Student: The target is a YunC family protein from Desulfonatronospira sp., possibly just one domain of it.

Its sequence is: MEECGQVIIDGKTYRYVDFPTPRTKLLVIRGGKGILGCGYFNMSVAEKIDEALAIVRGVQSVEDMLEAEVRKVSPAARELGVTPGMTGRQAMQLMA

The starting binder, a nanobody, is: QVQLQESGGGLVQPGGSLRLSCAASGSTFDIINWGWYRQVPGKERELVATINDDDEKGFADSARGRFTISRGNAKNTVYLQMNNLKPEDTAVYYCWSFTRGSKKYSTWGQGTQVTVSS

Folding the sequences together gives this model.
Amino acid sequence: MEECGQVIIDGKTYRYVDFPTPRTKLLVIRGGKGILGCGYFNMSVAEKIDEALAIVRGVQSVEDMLEAEVRKVSPAARELGVTPGMTGRQAMQLMA
Amino acid sequence: QVQLQESGGGLVQPGGSLRLSCAASGSTFDIINWGWYRQVPGKERELVATINDDDEKGFADSARGRFTISRGNAKNTVYLQMNNLKPEDTAVYYCWSFTRGSKKYSTWGQGTQVTVSS
């Protein structure tokens, strides 16, 4: 199973990590301006380093992440227009 | 089940304004996010603006500063106010909603044509 890959969102290619843990997965999609992360990501760290981070939860694949509800948004991601309640796909489009 | 109906599209001159409306019906209680997208023939749909239950708003670069998004008092209606319209804003505009509940799903409207030409 490949633990890194690429996904196409609106004609653009993004790198992602899909790494299995004993209980779930560590998932992240890298955009040009920020990242979409799973529940393991720490919002306080993102705030401290001024990272644009949007967090989704309950996801088992990159496809899940794109359809999932954004639950938390760092200040840098908010400046890009990312807000709670949007889909991961919308967040990636704003953080392209 | 949620159904969305857009209205307010039409022909407008460059520099003009247009207000799009989207009315939701059906099981609207669990809608947590609304959006407007647009599509030019031969291109993918692109996000224009979003608004959530707390009235927090997001805008694509193409819309920022010219468009505003708002919800009606009953929260079953979303508006897109488009000002200083340009020919490149010509597209079919789609209302979109995202529902949280026992099942998460999104819903699209049928679209309304906006044409900006001199």
């Amino acid at each position: 199973m490949e633990e890194c890959g690429q996904v196409i969102i609106d004609g653009k290619t993004y790198r992602y990590v899909d790494f299995p843990t004993p209980r779930t997965k560590l998932l992240v999609i890298r955009g040009g301006k920020g990242i979409l992360g799973c529940g393991y990501f720490n919002m306080s760290v993102a705030e401290k380093i001024d990272e644009a981070l949007a967090i989704v939860r309950g996801v088992q694949s990159v496809e899940d992440m794109l359809e999932a509800e954004v639950r938390k948004v760092s200040p840098a991601a908010r400046e890009l227009g990312v807000t709670p309640g949007m889909t991961g796909r919308q967040a990636m489009q704003l953080m392209a | 089940q949620v159904q969305l109906q857009e209205s307010g599209g039409g022909l407008v001159q460059p520099g003009g304004s247009l207000r799009l409306s989207c009315a939701a019906s059906g099981s609207t209680f669990d809608i947590i996010n609304w959006g407007w997208y647009r599509q030019v023939p031969g291109k993918e749909r692109e996000l224009v603006a979003t608004i959530n239950d707390d009235d927090e708003k997001g805008f694509a670069d193409s819309a920022r500063g010219r468009f505003t998004i708002s919800r009606g008092n009953a929260k079953n209606t979303v508006y897109l106010q488009m000002n200083n319209l340009k020919p490149e804003d010509t597209a079919v505009y789609y209302c979109w909603s995202f529902t949280r509940g026992s099942k998460k799903y999104s819903t699209w409207g049928q679209g309304t044509q906006v044409t900006v030409s001199s």

Where is the site?

Tutor: Mainly on the target's stretch from E67 to L94, which spans helices, a strand and loops, with D10, G11 and K33 also involved. Numbering is sequential along each chain, not by an antibody scheme. All the structures and binding effects here are computed predictions, not laboratory measurements.

Student: What happens with W34M in the binder's CDR1 and F59L in CDR2?

Tutor: Predicted affinity rises, making this the current lead. Position 34 has no steady target contact either way. L59 grazes the target's L80 and L94, as phenylalanine did, and now G81 too. Elsewhere, binder F98 gains contact with target M86. The fit may have shifted subtly, but neither mutation can be credited alone.

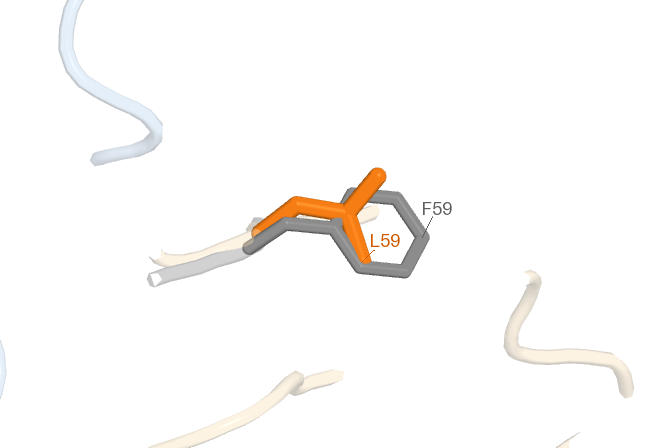
F59L, with no target residue near enough to draw; close-ups show old side chains in gray, new ones in orange and target residues in blue. Only one of the repeated predictions is pictured each time, with dashes for its possible hydrogen bonds; the text follows the consensus of the predictions, so the two can differ.

Student: And N33D, in CDR1?

Tutor: It is predicted to bind far worse, with no reliable placement on the target. N33 lies against the target's G85 and M86 and hydrogen-bonds to the G85 backbone. Aspartate has a similar shape but adds charge and lacks the amide hydrogens, so this spot probably needs a neutral donor.

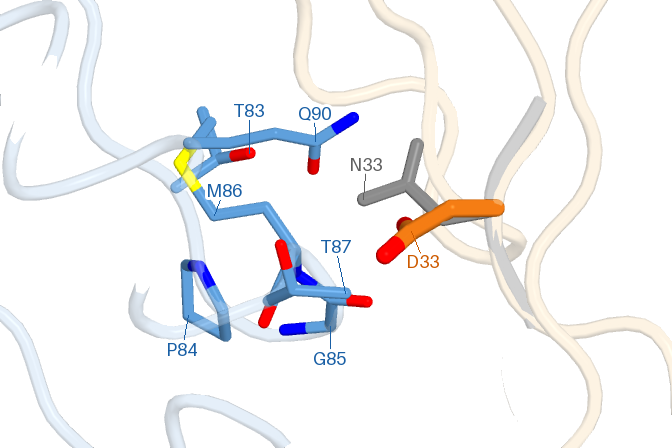
N33D overlaid on the earlier pose, near target G85, M86 and Q90.

Student: What about E56P, in CDR2?

Tutor: Predicted affinity falls steeply, and no dependable complex emerges. E56 forms a salt bridge with target R78 and rests against T83. Proline lacks that reach and restricts the backbone, and either could matter.

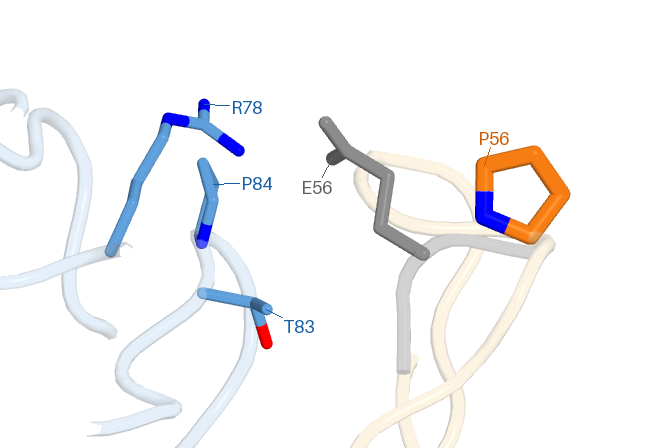
E56P overlaid on the earlier pose, near target R78, T83 and P84.

Student: How do W96Y and R100L fare together in CDR3?

Tutor: The variant underperforms badly in silico, leaving its position uncertain. In the lead, W96 covers target T87 and Q90, while R100 forms a salt bridge with E69, despite the like-charged R71 nearby. Losing that bridge is a plausible cause, though tyrosine's added hydroxyl could also be responsible.

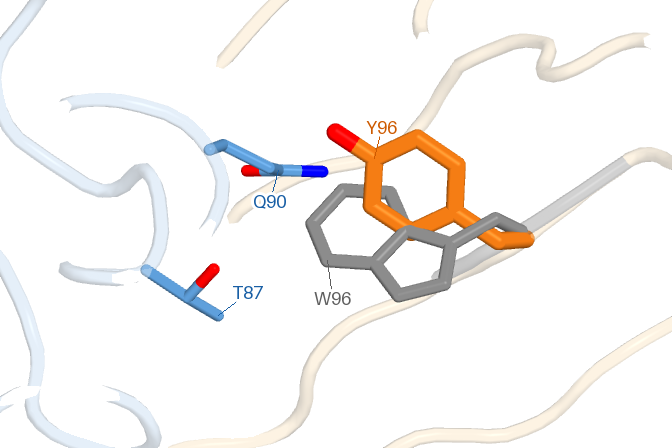
W96Y overlaid on the earlier pose, beside target T87 and Q90.

Student: What does L59M do?

Tutor: Predicted affinity is essentially unchanged, so L59 stays. Both side chains only brush target L80, G81 and L94, which suggests this peripheral spot accepts either hydrophobic residue.

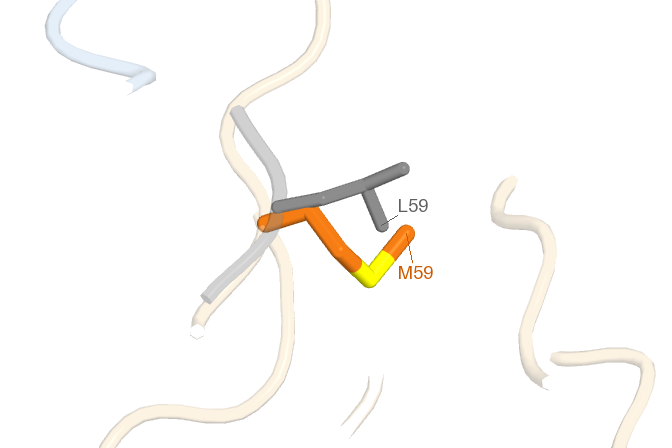
L59M, with no target residue close enough to show.

Student: And N52Y in CDR2 with F98H in CDR3?

Tutor: This is expected to be a much weaker binder, with no trustworthy binding arrangement. N52 hydrogen-bonds to the target's P84 backbone, and F98 lies against E69, M86 and T87. Tyrosine may be too large to preserve that bond, and histidine offers a smaller, more polar ring. Their effects cannot be separated.

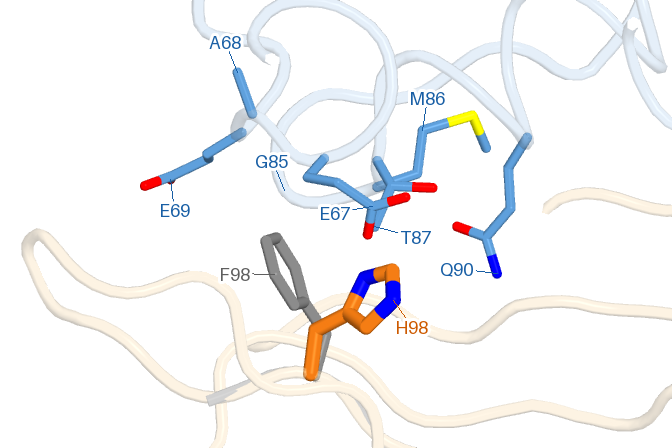
F98H overlaid on the earlier pose, near target E69, M86 and T87.

Student: What about K104Y, in CDR3?

Tutor: It outperforms the lead in silico and replaces it. Lysine only skims target E69, whereas tyrosine sits against A68 and E69 and hydrogen-bonds to E69. A broad ring with a polar tip seems to suit this patch better than a flexible positive chain.

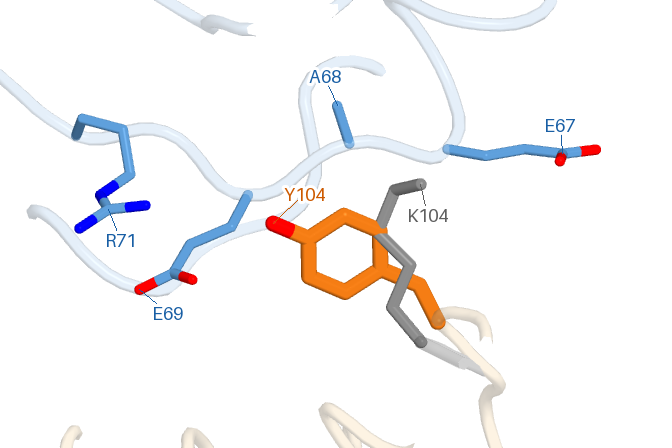
K104Y beside target E67, A68, E69 and R71.

Student: How about K57E and G58Q, in CDR2?

Tutor: Predicted affinity drops sharply, and the binder finds no convincing position. K57 lightly touches target T83, and G58 lies just within reach of G81, T83 and M86. A side chain at 58 might crowd that surface, but the charge reversal at 57 could also hurt.

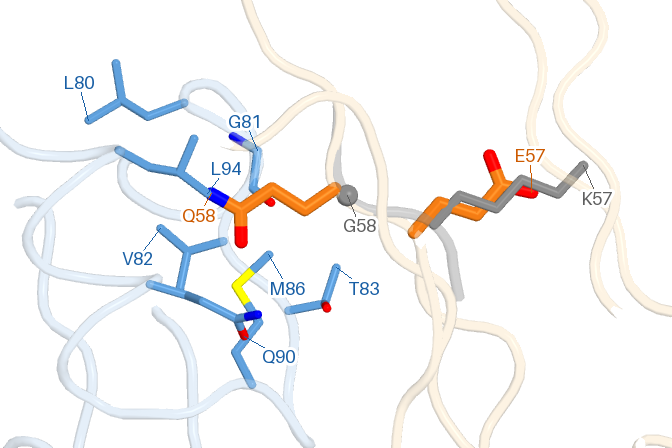
G58Q and K57E overlaid on the earlier pose, near target G81, T83 and M86.

Student: What if G58N comes with F98Y and Y104R?

Tutor: That variant is predicted to bind much worse, and its placement is unresolved. It adds bulk at 58, puts a hydroxyl on the ring facing target E69, M86 and T87, and removes the tyrosine that engages A68 and E69. Any of these could explain the loss.

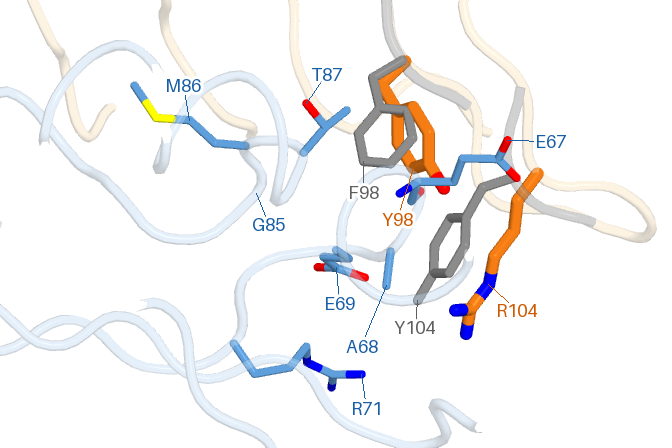
F98Y and Y104R overlaid on the earlier pose, near target A68, E69, M86 and T87.

Student: And I32G in CDR1 with G58L?

Tutor: It underperforms heavily in silico, without a credible complex. Glycine removes the side chain that meets target E69, while leucine adds bulk near G81, T83 and M86. Glutamine, asparagine and leucine at 58 all accompany large losses, suggesting limited room, although none is tested alone.

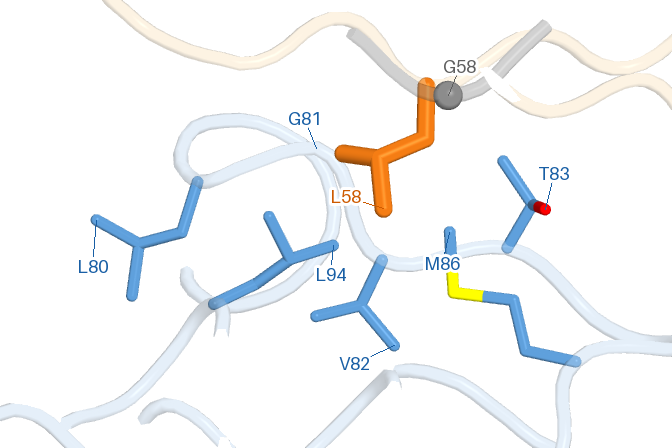
G58L overlaid on the earlier pose, near target G81, T83 and M86.

Student: What does E56D do?

Tutor: It is expected to be a far weaker binder, with no settled position. Aspartate keeps the charge but is a carbon shorter, so it may reach target R78 and T83 poorly. Together with the proline result, this hints that length matters.

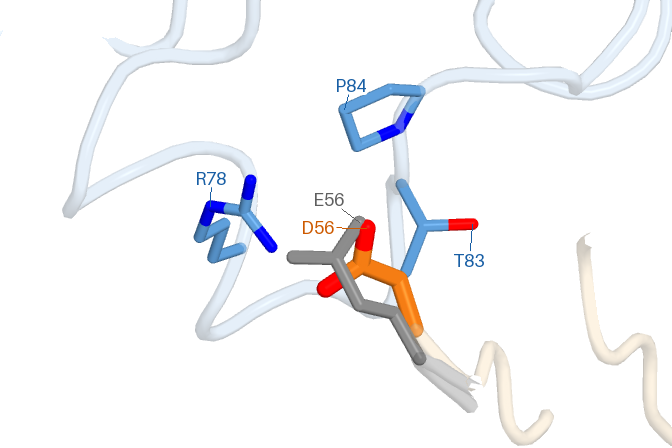
E56D overlaid on the earlier pose, near target R78, T83 and P84.

Student: And S102R, in CDR3?

Tutor: It is predicted to bind about as well, and the lead keeps S102. Neither residue makes lasting contact with the target, so the new charge apparently has no partner.

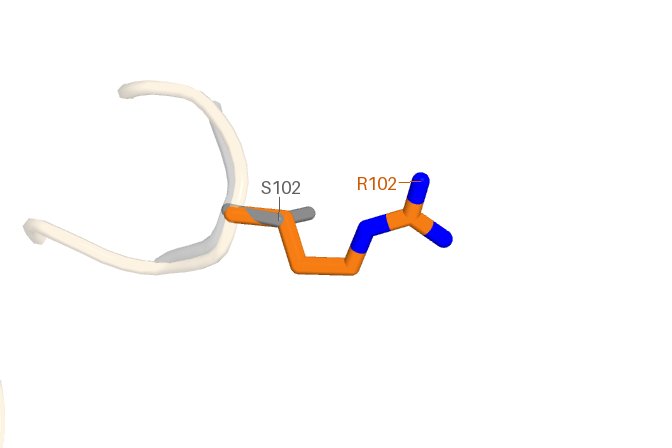
S102R, with no target residue within drawing range.

Student: What about I32F?

Tutor: Predicted affinity falls, so I32 remains. Phenylalanine retains the contact with target E69 and adds one with G85. Those contacts don't explain the decline, though the ring may fit less comfortably than isoleucine.

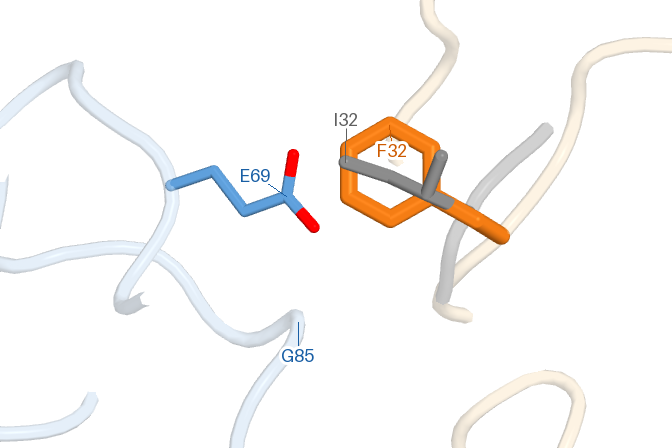
I32F beside target E69 and G85.

Student: How does E56Q fare with K103L in CDR3?

Tutor: The variant is predicted to bind better and becomes the current lead. Q56 gives up the salt bridge to target R78 but still rests on T83, and the backbone of binder K57 gains a hydrogen bond to R78. Position 103 has no steady contact before or after. Credit cannot be divided, but the charge at 56 is dispensable here. Glutamine keeps glutamate's length, which proline and aspartate lack.

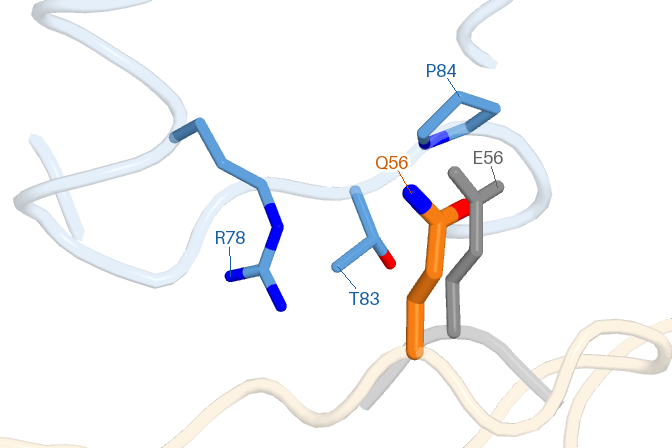
E56Q beside target R78, T83 and P84.

Student: And I32Y?

Tutor: Predicted affinity plunges, and the binding arrangement becomes uncertain. I32 contacts target E69, and both aromatic replacements do worse, so this space probably suits a more compact side chain. Tyrosine's hydroxyl may aggravate the mismatch.

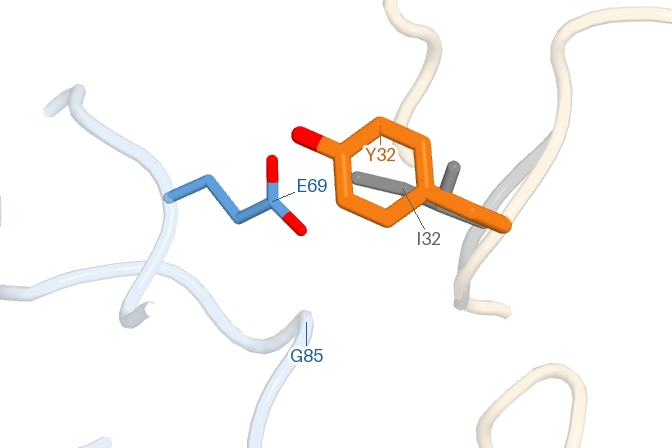
I32Y overlaid on the earlier pose, near target E69 and G85.

Student: What happens with D53T, in CDR2?

Tutor: It is expected to be a stronger binder and takes over as lead. Neither residue steadily touches the target, so contacts offer no explanation. An indirect effect on loop shape or charge is possible.

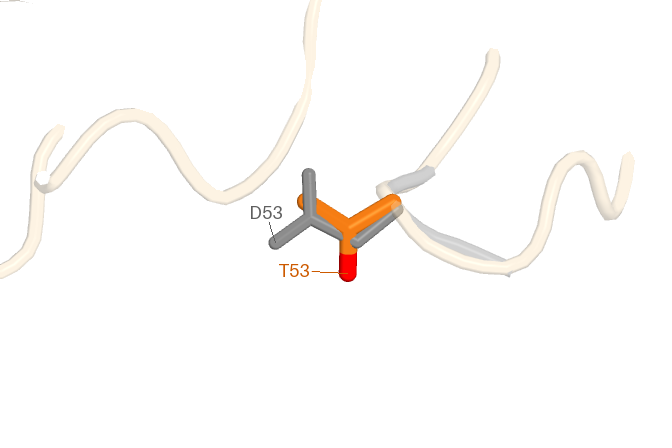
D53T, with no target residue near enough to appear.

Student: What about T50S and K57T in CDR2, together with W96F?

Tutor: The variant outperforms the lead in silico, and all three mutations are kept. S50 touches target M86 more lightly than threonine did, T57 preserves the backbone bond to R78, and F96 keeps Q90 while losing T87. Binder L47 gains a backbone hydrogen bond with target Q93, and F98 reaches G85. N33 loses its bond to the G85 backbone, so that particular bond is not essential. Smaller side chains may let the surfaces settle differently, but no single mutation is isolated.

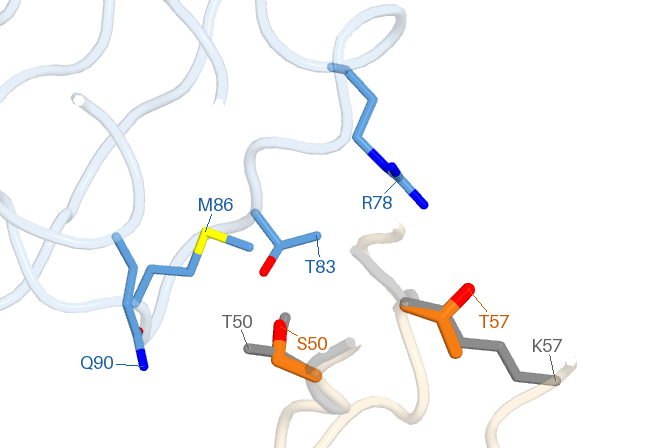
K57T and T50S near target R78, T83, M86 and Q90.

Student: Which design is best overall?

Tutor: That last variant, which carries W34M, T50S, D53T, E56Q, K57T, F59L, W96F, K103L and K104Y. It is predicted to bind far better than the start, with a confidently modelled interface.

Its sequence is: QVQLQESGGGLVQPGGSLRLSCAASGSTFDIINMGWYRQVPGKERELVASINTDDQTGLADSARGRFTISRGNAKNTVYLQMNNLKPEDTAVYYCFSFTRGSLYYSTWGQGTQVTVSS

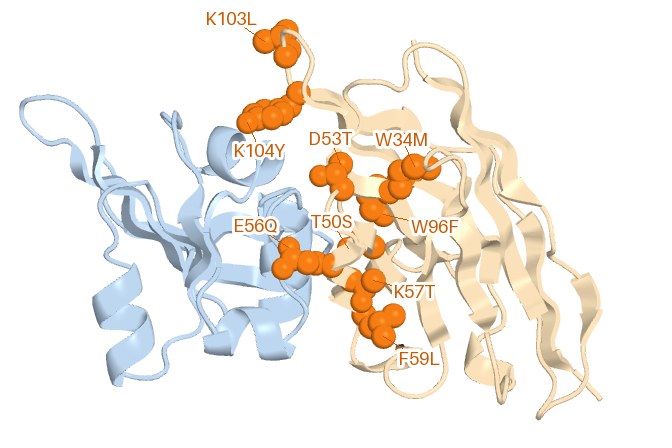
The final complex, with the target in pale blue, the binder in pale orange and side chains that differ from the start as orange spheres.

Student: So what does this target want from a binder?

Tutor: The predictions favor surrounding target E69 with a compact hydrophobic residue at binder position 32, phenylalanine at 98, arginine at 100 and tyrosine at 104, which in the final design also hydrogen-bonds to R71.

Along the target's T83 to Q90, they favor neutral amides: N33 by G85 and Q90, N52 at the P84 backbone and Q56 against T83. Binder F96 and L47 cover Q90, and the backbones of 57 and 47 bond to R78 and Q93. In the final model, framework D61 also pairs with target K33, and R64 bonds to the L80 backbone.

They disfavor aromatics at 32, aspartate at 33, and proline or aspartate at 56. Keeping G58, N52, F98 and R100 looks prudent, though their replacements appear only in combinations. Positions 59 and 102 seem more forgiving.